Designing a minibinder against a bacterial YdhG-like domain-containing protein

Target, a bacterial YdhG-like domain-containing protein: MKIEANSPDEYLENVPEERKEPMVKLRSVIKDNLPLGFEETMSYGMIGYVVPHSIYPDGYHCDTSLPLPFMNLASQKNYIAVYHLGIYANNEMHTWFINEFKKRTGKKPDMGKSCIRLKNIETIPYDLIGNLSSKITPQEWIATYENNVKKK

Starting binder: QNLFLDIPGYKDPLRNFALGTFLREKNIKYDEESLQEMGKLFYKLLETMSEDEAFEKLDEIYGQ

Co-folded model of the target and the binder:
């Protein structure tokens, strides 16, 4: 399901009614926990969290007009999606997230292909998503990105 | 494997990163030519189906 929006506020106005409160809460815990330097924007039809060109002028290697992406939050047809690119670049963080998700919900997270899929809005672990959002600074993300993209 | 794919002509960072994590999770090896072919197919499939459905088809073609 594609939601047309020019701002995160407009995006949230247009999500299905039953998802508005969970989406607002997720946006809030992400914003409250993201390290300084990340910016909230609209990207790829979703709410996005990026390293702005003012901090990382090189931007995204395939299209330098795009800022370096980090996280996205979206209401999809069958689930709420939290994209977190850093978790897939760090085995320790990946394992930590799986274990903490199981502790809170009793189930393994539905995750893979850059996405955490939250299918049951009644059991979203907001504190865990906030903690995840706090784990990587813009500087750490830039270093990880450059180590993988700009290998010599 | 490198999660930050460079696929000339295919510039959506979320799609490219999703493909990269898929390839690593499935332990699918690739070179520059085969990556271009997989990227082309992935983007084409996304024109008509969901990401989940597209990855199912990629798994059928390139999986073990």
């Amino acid at each position: 399901m594609k939601i047309e929006a020019n701002s995160p506020d407009e995006y949230l106005e247009n999500v299905p009614e039953e998802r508005k409160e969970p989406m607002v809460k997720l946006r809030s815990v992400i914003k409250d926990n993201l390290p300084l330097g990340f910016e909230e924007t609209m990207s790829y039809g979703m709410i996005g969290y990026v390293v702005p060109h003012s901090i990382y002028p090189d931007g995204y290697h395939c299209d330098t007009s795009l800022p370096l992406p980090f996280m996205n939050l979206a209401s999809q047809k069958n689930y709420i999606a939290v994209y977190h690119l850093g978790i897939y670049a760090n085995n320790e963080m990946h394992t930590w997230f799986i274990n903490e998700f199981k502790k809170r919900t009793g189930k393994k997270p539905d995750m893979g292909k850059s996405c955490i899929r939250l299918k049951n809005i009644e059991t979203i672990p907001y504190d865990l998503i906030g903690n995840l959002s706090s784990k990587i600074t813009p500087q750490e993300w830039i270093a990880t990105y450059e180590n993988n993209v700009k290998k010599k | 494997q490198n999660l930050f794919l460079d696929i000339p002509g295919y510039k959506d960072p979320l799609r490219n990163f999703a493909l990269g994590t898929f390839l690593r999770e499935k332990n699918i090896k690739y070179d520059e030519e085969s990556l271009q072919e997989m990227g082309k197919l992935f983007y084409k499939l996304l024109e008509t189906m969901s990401e989940d459905e597209a990855f199912e088809k990629l798994d059928e073609i390139y999986g073990q």

The structures and binding outcomes here are all predictions, with no experimental measurements behind them.

Q: True or false: with the mutation p.Phe17Pro, the binder is predicted to bind less well than the starting design, our initial reference.

A: True, far less well. In the binder's first helix, Phe17 rests against target Leu85, Tyr88 and Ser114, and with proline the binder cannot be reliably placed at all. Proline lacks the backbone amide hydrogen a helix needs, so it probably distorts this one.

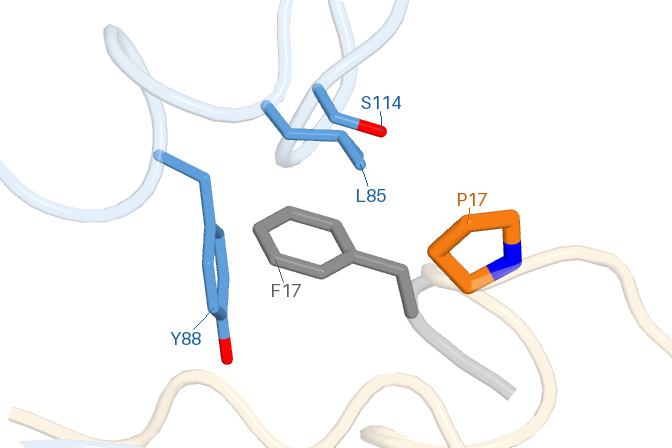
The p.Phe17Pro site with target Leu85, Tyr88 and Ser114, showing the old side chain in gray, the new in orange and target residues in blue. Only one of the repeated predictions is pictured each time, with dashes for its possible hydrogen bonds; some don't hold up in repeat predictions, and the text doesn't count them.

Q: Does p.Phe17Trp + p.Thr21Leu reduce the binder's predicted affinity?

A: No, it leaves it about as is. Binder Trp17 keeps the old contacts and adds target Ala89. Binder Leu21 still meets target Tyr88 and Lys113 but, having no hydroxyl, loses the hydrogen bond to the target's Ser114 backbone. Gains and losses may cancel, and the reference stands.

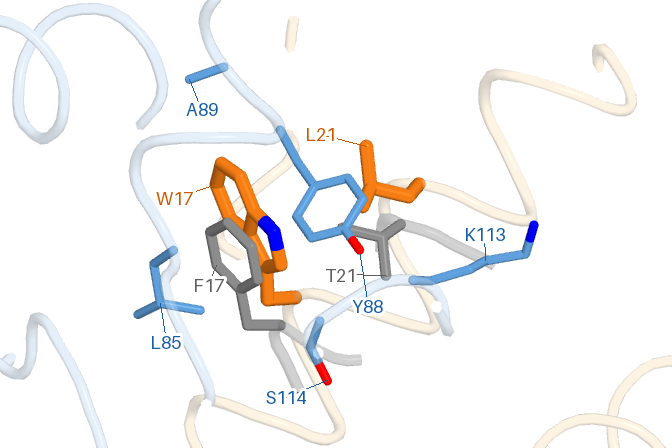
Mutations p.Phe17Trp + p.Thr21Leu with target Leu85, Tyr88, Ala89, Lys113 and Ser114.

Q: Relative to the reference, would p.Asn2Pro + p.Leu14Phe be expected to raise or lower binding?

A: Raise it, most likely, and by a lot. In the first helix, Leu14 touches target Tyr44, Met46 and Asn72, whereas Phe14 settles against target Phe70, Met71, Asn72, Tyr83 and Leu85, its backbone hydrogen-bonding to Ser114. In the binder's opening loop, Pro2 gives up a hydrogen bond to target Asn148. A ring filling a largely hydrophobic pocket seems the likelier cause, though this round cannot separate the two. Both mutations enter the reference.

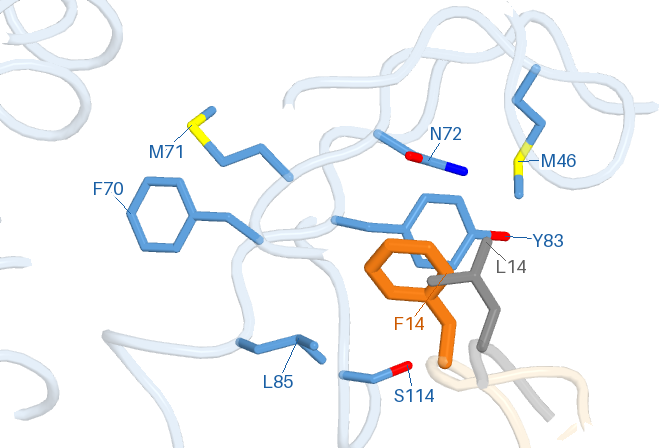
The p.Leu14Phe site with target Met46, Phe70, Met71, Asn72, Tyr83 and Leu85.

Q: Does p.Arg15Lys leave the binder's affinity intact?

A: Yes, predicted affinity is intact. Neither residue makes lasting contact with the target from this first-helix position, and both are positively charged. The reference keeps Arg15.

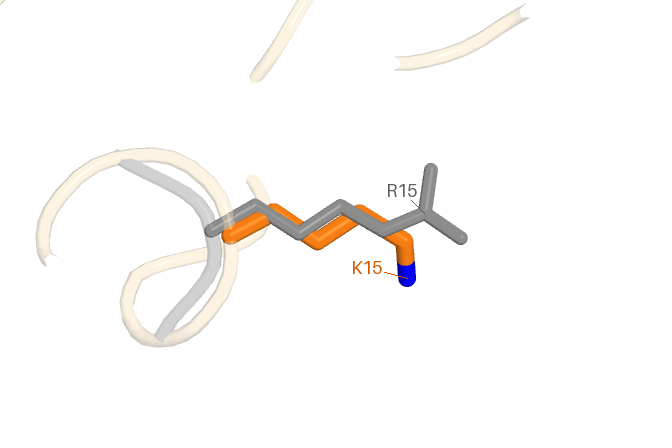
The p.Arg15Lys site, with no target residue near enough to draw.

Q: Would p.Leu3Met + p.Phe55Lys leave the binder binding any differently from the reference?

A: Yes, far more weakly by prediction. Binder Leu3 touches target Ala89 and pairs backbones with Asn148, while binder Phe55, in the third helix, lies against target Lys113. The mutant finds no dependable binding position. Placing one lysine beside another could cause repulsion, but neither mutation can be blamed alone.

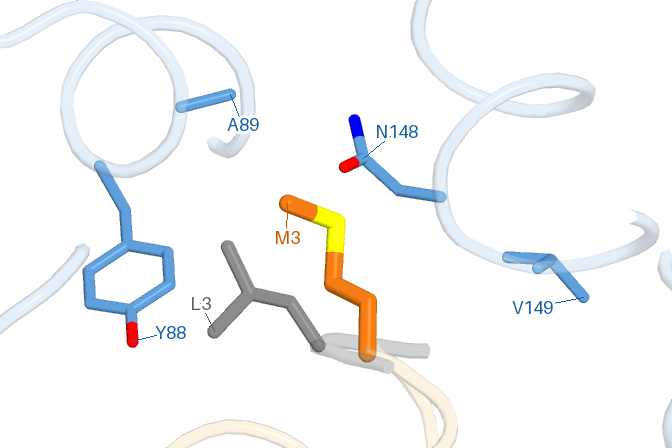
The p.Leu3Met site with target Tyr88, Ala89, Asn148 and Val149.

Q: True or false: with p.Glu51Gln + p.Phe55Tyr, the binder no longer binds as well as the reference.

A: True, it is predicted to bind far less well. In the third helix, Gln51 preserves a hydrogen bond to the target's Lys113 backbone but forfeits glutamate's salt bridge with target Arg117. Binder Tyr55 still meets target Lys113, although binder Ala18 and Phe22 no longer do. The missing charge, the looser packing or both may be responsible.

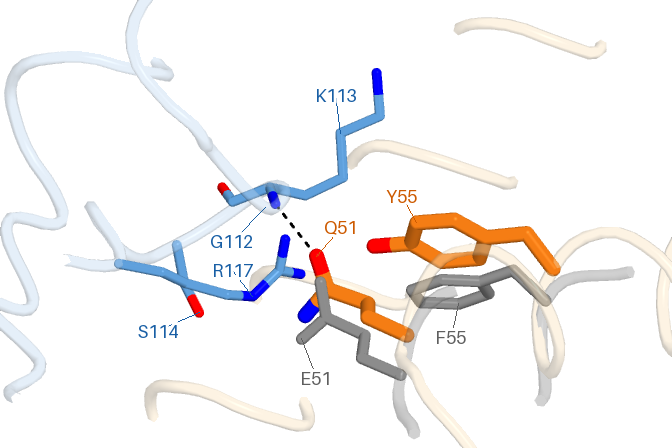
Mutations p.Glu51Gln + p.Phe55Tyr with target Gly112, Lys113, Ser114 and Arg117.

Q: Does p.Lys11Asn + p.Asp52Trp reduce the binder's affinity?

A: Yes, computed affinity falls sharply. In the binder's loop, Asn11 retains a backbone hydrogen bond to target Tyr60 but loses lysine's contact with Cys62 and salt bridge with Asp63. Binder Asp52 pairs with target Arg117, while Trp52 finds no stable partner. Removing both charge pairs plausibly explains the drop.

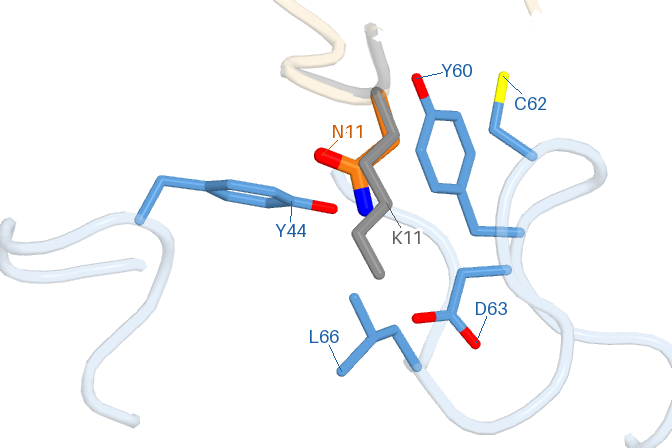
The p.Lys11Asn site with target Tyr60, Cys62 and Asp63.

Q: Would p.Phe17Gln be expected to raise or lower binding?

A: Neither; binding would likely be unchanged. Glutamine lies against target Leu85, Tyr88 and Ser114 as phenylalanine does, suggesting that this patch does not require an aromatic ring. The reference keeps Phe17.

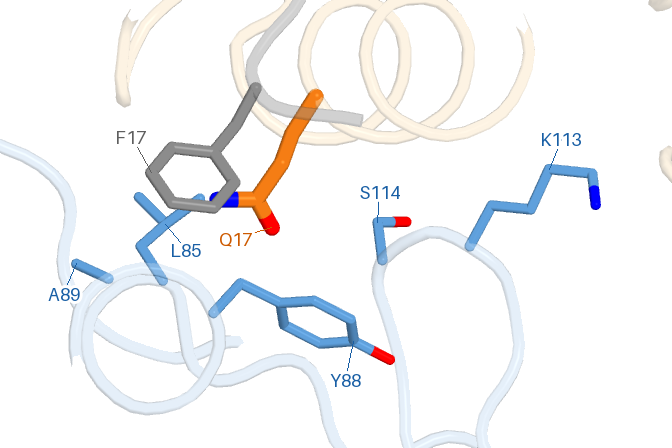
The p.Phe17Gln site with target Leu85, Tyr88 and Ser114.

Q: Does p.Leu3Val leave affinity intact?

A: Yes, modelled affinity holds. The shorter valine loses leucine's contact with target Ala89 and the backbone hydrogen bond with target Asn148, so these appear dispensable here. The mutation is not carried forward.

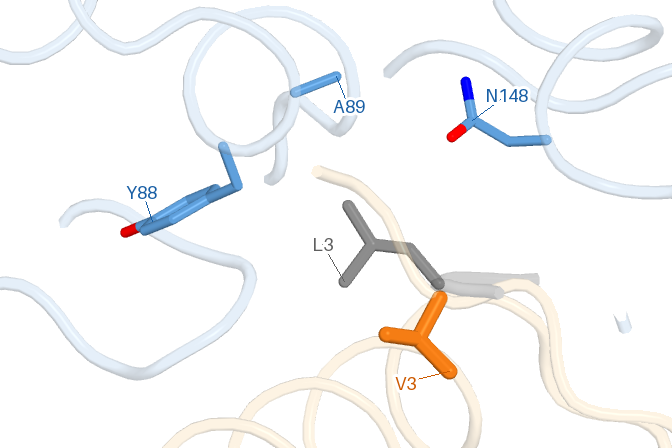
The p.Leu3Val site with target Tyr88, Ala89 and Asn148.

Q: Would p.Thr21Val make the binder bind any differently?

A: Yes, it is predicted to bind more strongly. In the current reference, Thr21 touches only target Lys113, and so does valine, so the contacts alone do not explain the gain. Exchanging a hydroxyl for a methyl may better suit that lysine's hydrocarbon stem. Val21 joins the reference.

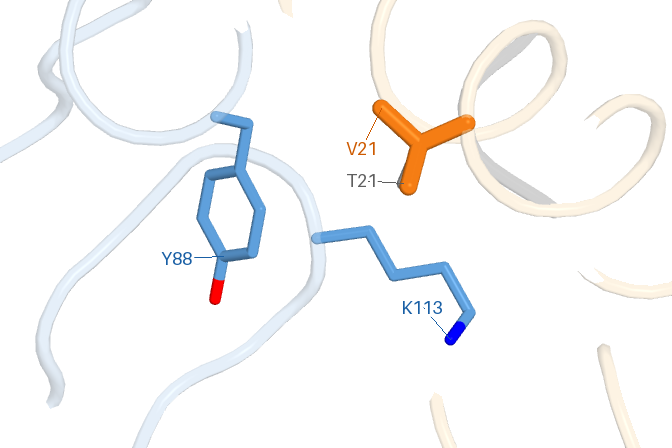
The p.Thr21Val site with target Tyr88 and Lys113.

Q: True or false: with p.Phe14Pro + p.Asn27Lys, the binder no longer binds as well as the reference.

A: True, modelled binding is weaker. Binder Pro14 keeps target Tyr83 and the hydrogen bond to Ser114, but loses the ring's contacts with Met71, Asn72 and Leu85. Binder loop position 27 has no lasting target contact either way, so the vacated pocket is the more probable cause.

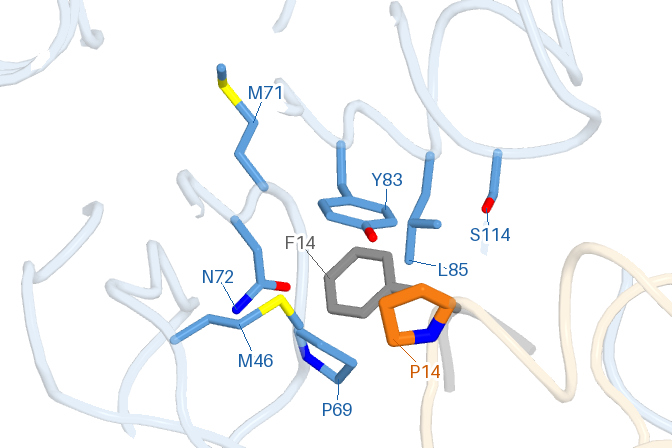
The p.Phe14Pro site with target Met71, Asn72, Tyr83, Leu85 and Ser114.

Q: Does p.Phe17Trp, by itself, reduce affinity?

A: Yes, it reduces predicted affinity. Tryptophan keeps target Leu85 and Ser114, trades Tyr88 for Ala89, Trp141 and Asn148, and hydrogen-bonds to the Leu85 backbone. Meanwhile binder Leu3 loses target Ala89, and binder Phe4 shifts its packing, hinting that the larger ring crowds the loop. Its earlier neutral showing involves a partner mutation and a different reference, so context seems to matter.

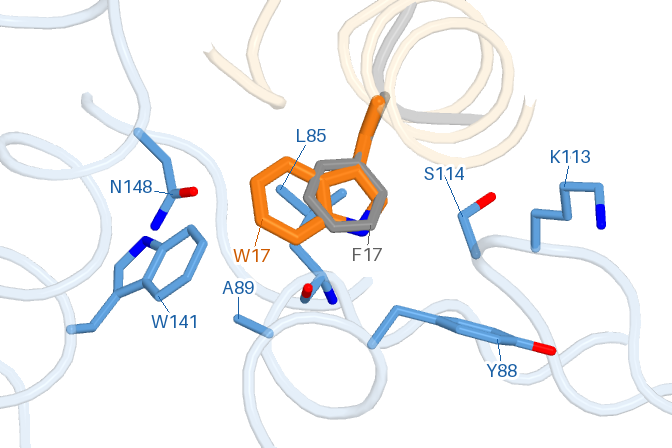
The p.Phe17Trp site with target Leu85, Tyr88, Ala89, Trp141 and Asn148.

Q: Would p.Leu3Phe + p.Leu5Phe be expected to raise or lower binding?

A: Lower it, most likely, and greatly. Binder Phe3 still touches target Asn148 but loses the backbone pairing with it and the contact with Ala89. Binder Phe5 only grazes target His61, Cys62 and Lys150, without leucine's backbone hydrogen bond to His61. Together the bulky rings may unseat the loop.

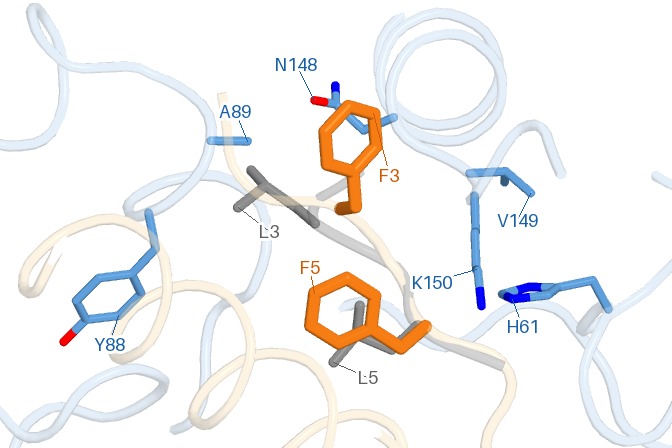
Mutations p.Leu3Phe + p.Leu5Phe with target His61, Ala89, Asn148 and Lys150.

Q: Does p.Leu5Gly leave affinity intact?

A: No, predicted affinity drops. The backbone hydrogen bond to target His61 disappears, and neighbouring binder Phe4 comes away from target Trp141 and Tyr145. Glycine's flexibility probably loosens the loop: a side chain can matter even when its residue binds through the backbone.

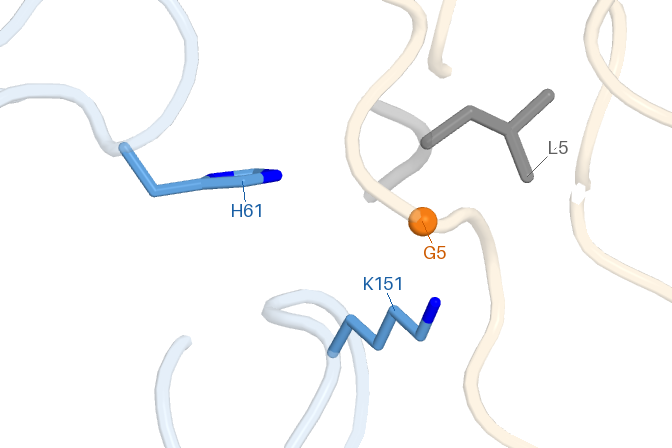
The p.Leu5Gly site with target His61 and Lys151.

Q: Would p.Asp6Tyr leave the binder binding any differently?

A: No, essentially no differently in the prediction. This loop aspartate touches target His61, and tyrosine extends to Cys62 and Lys152 too, while binder Pro2 loses target Val149. A wider reach brings no evident benefit, and the reference keeps Asp6.

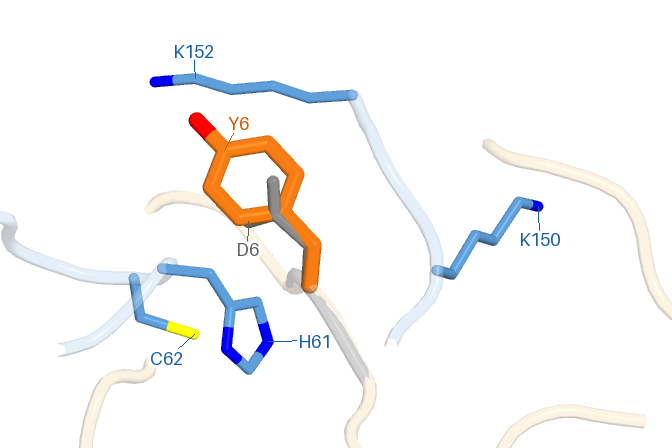
The p.Asp6Tyr site with target His61, Cys62 and Lys152.

Q: True or false: with p.Asp6Arg + p.Phe14Ser, binding falls short of the reference.

A: True, weaker binding is expected. Binder Arg6 stays against target His61 and adds a hydrogen bond to its backbone. Binder Ser14, like proline there, keeps target Tyr83 and Ser114 but loses Met71, Asn72 and Leu85. This again suggests an underfilled pocket, although the mutations are not separated.

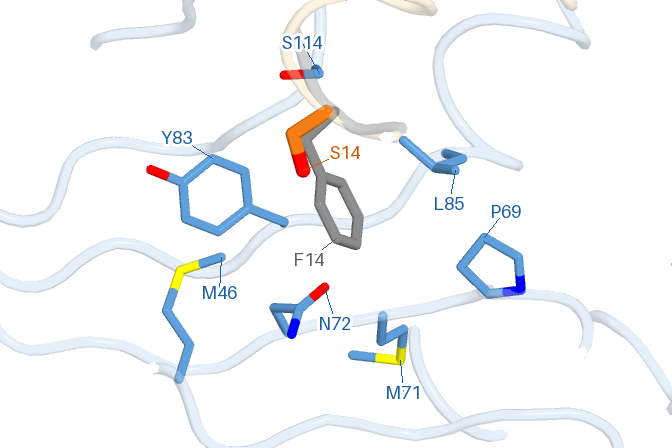
The p.Phe14Ser site with target Met71, Asn72, Tyr83, Leu85 and Ser114.

Q: Does p.Pro2Gln + p.Glu51Trp reduce affinity?

A: Yes, it greatly reduces computed affinity. Binder Trp51 leans on target Tyr83, giving up the salt bridge with Arg117 and the hydrogen bond to Lys113. Where binder Pro2 rests on target Val149 and Lys150, glutamine merely brushes Asn148 and Val149, and binder Leu3 and Phe4 lose their backbone bonds with target Asn148. Either site could account for the loss.

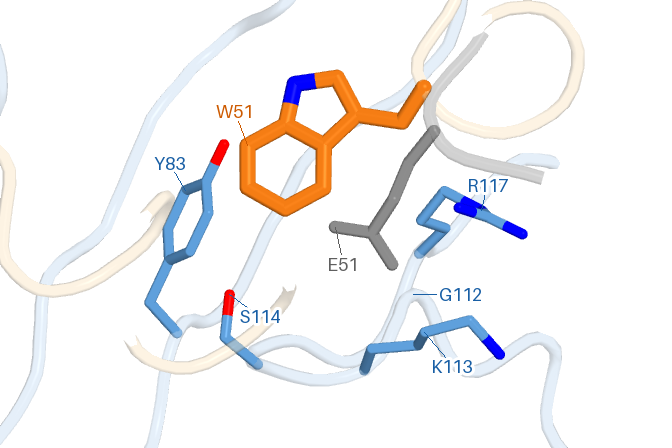
The p.Glu51Trp site with target Tyr83, Lys113 and Arg117.

Q: Relative to the reference, would p.Lys11Ile be expected to raise or lower binding?

A: Neither, most likely. Isoleucine preserves the backbone hydrogen bond to target Tyr60 and the contact with Cys62, and adds Tyr44. In this reference Lys11 has no salt bridge to lose, which may be why its charge is expendable. The mutation is not kept.

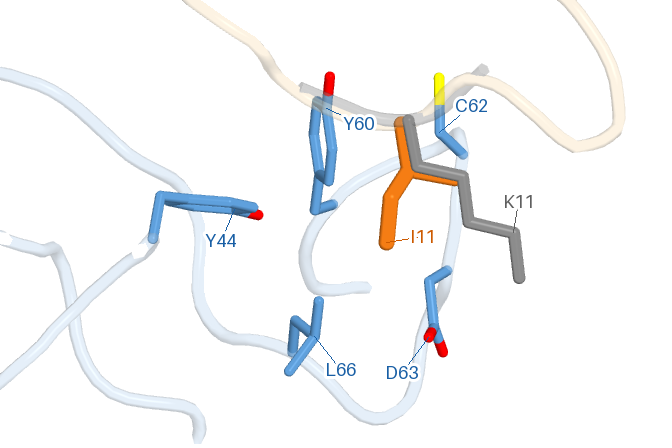
The p.Lys11Ile site with target Tyr44, Tyr60 and Cys62.

The best design carries p.Asn2Pro + p.Leu14Phe + p.Thr21Val and is predicted to bind far better than the start, with a confidently modelled interface.

Its sequence: QPLFLDIPGYKDPFRNFALGVFLREKNIKYDEESLQEMGKLFYKLLETMSEDEAFEKLDEIYGQ

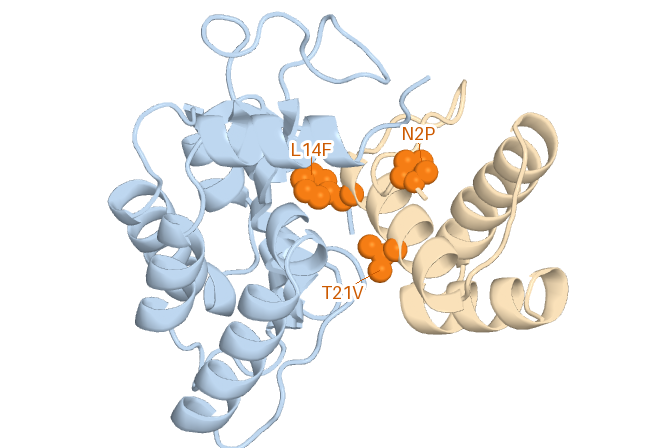
The final complex, with the target pale blue, the binder pale orange and the side chains from p.Asn2Pro + p.Leu14Phe + p.Thr21Val as orange spheres.

What, then, does this target want? The predictions favor a large hydrophobic side chain, here phenylalanine, at binder position 14, against target Met71, Asn72, Tyr83 and Leu85. Binder position 17 accepts phenylalanine or glutamine. Around target Lys113 they favor nonpolar packing from binder Ala18, Val21, Phe22 and Phe55, with binder Glu25 meeting its charge. Acidic residues at binder positions 51 and 52 appear to suit target Arg117. The evidence for binder positions 14, 51, 52 and 55 comes only from paired mutations, and that for 18, 22 and 25 from contacts alone.

The predictions also favor an opening loop that holds its backbone against target His61 and Asn148, seating binder Phe4 on target Trp141 and Tyr145, while binder positions 6, 11 and 15 allow some variation. In the binder, they argue against small residues at 14, proline at 17 or tryptophan there in the final setting, glycine at 5, aromatic rings at both 3 and 5, and removal of the negative charges facing target Arg117.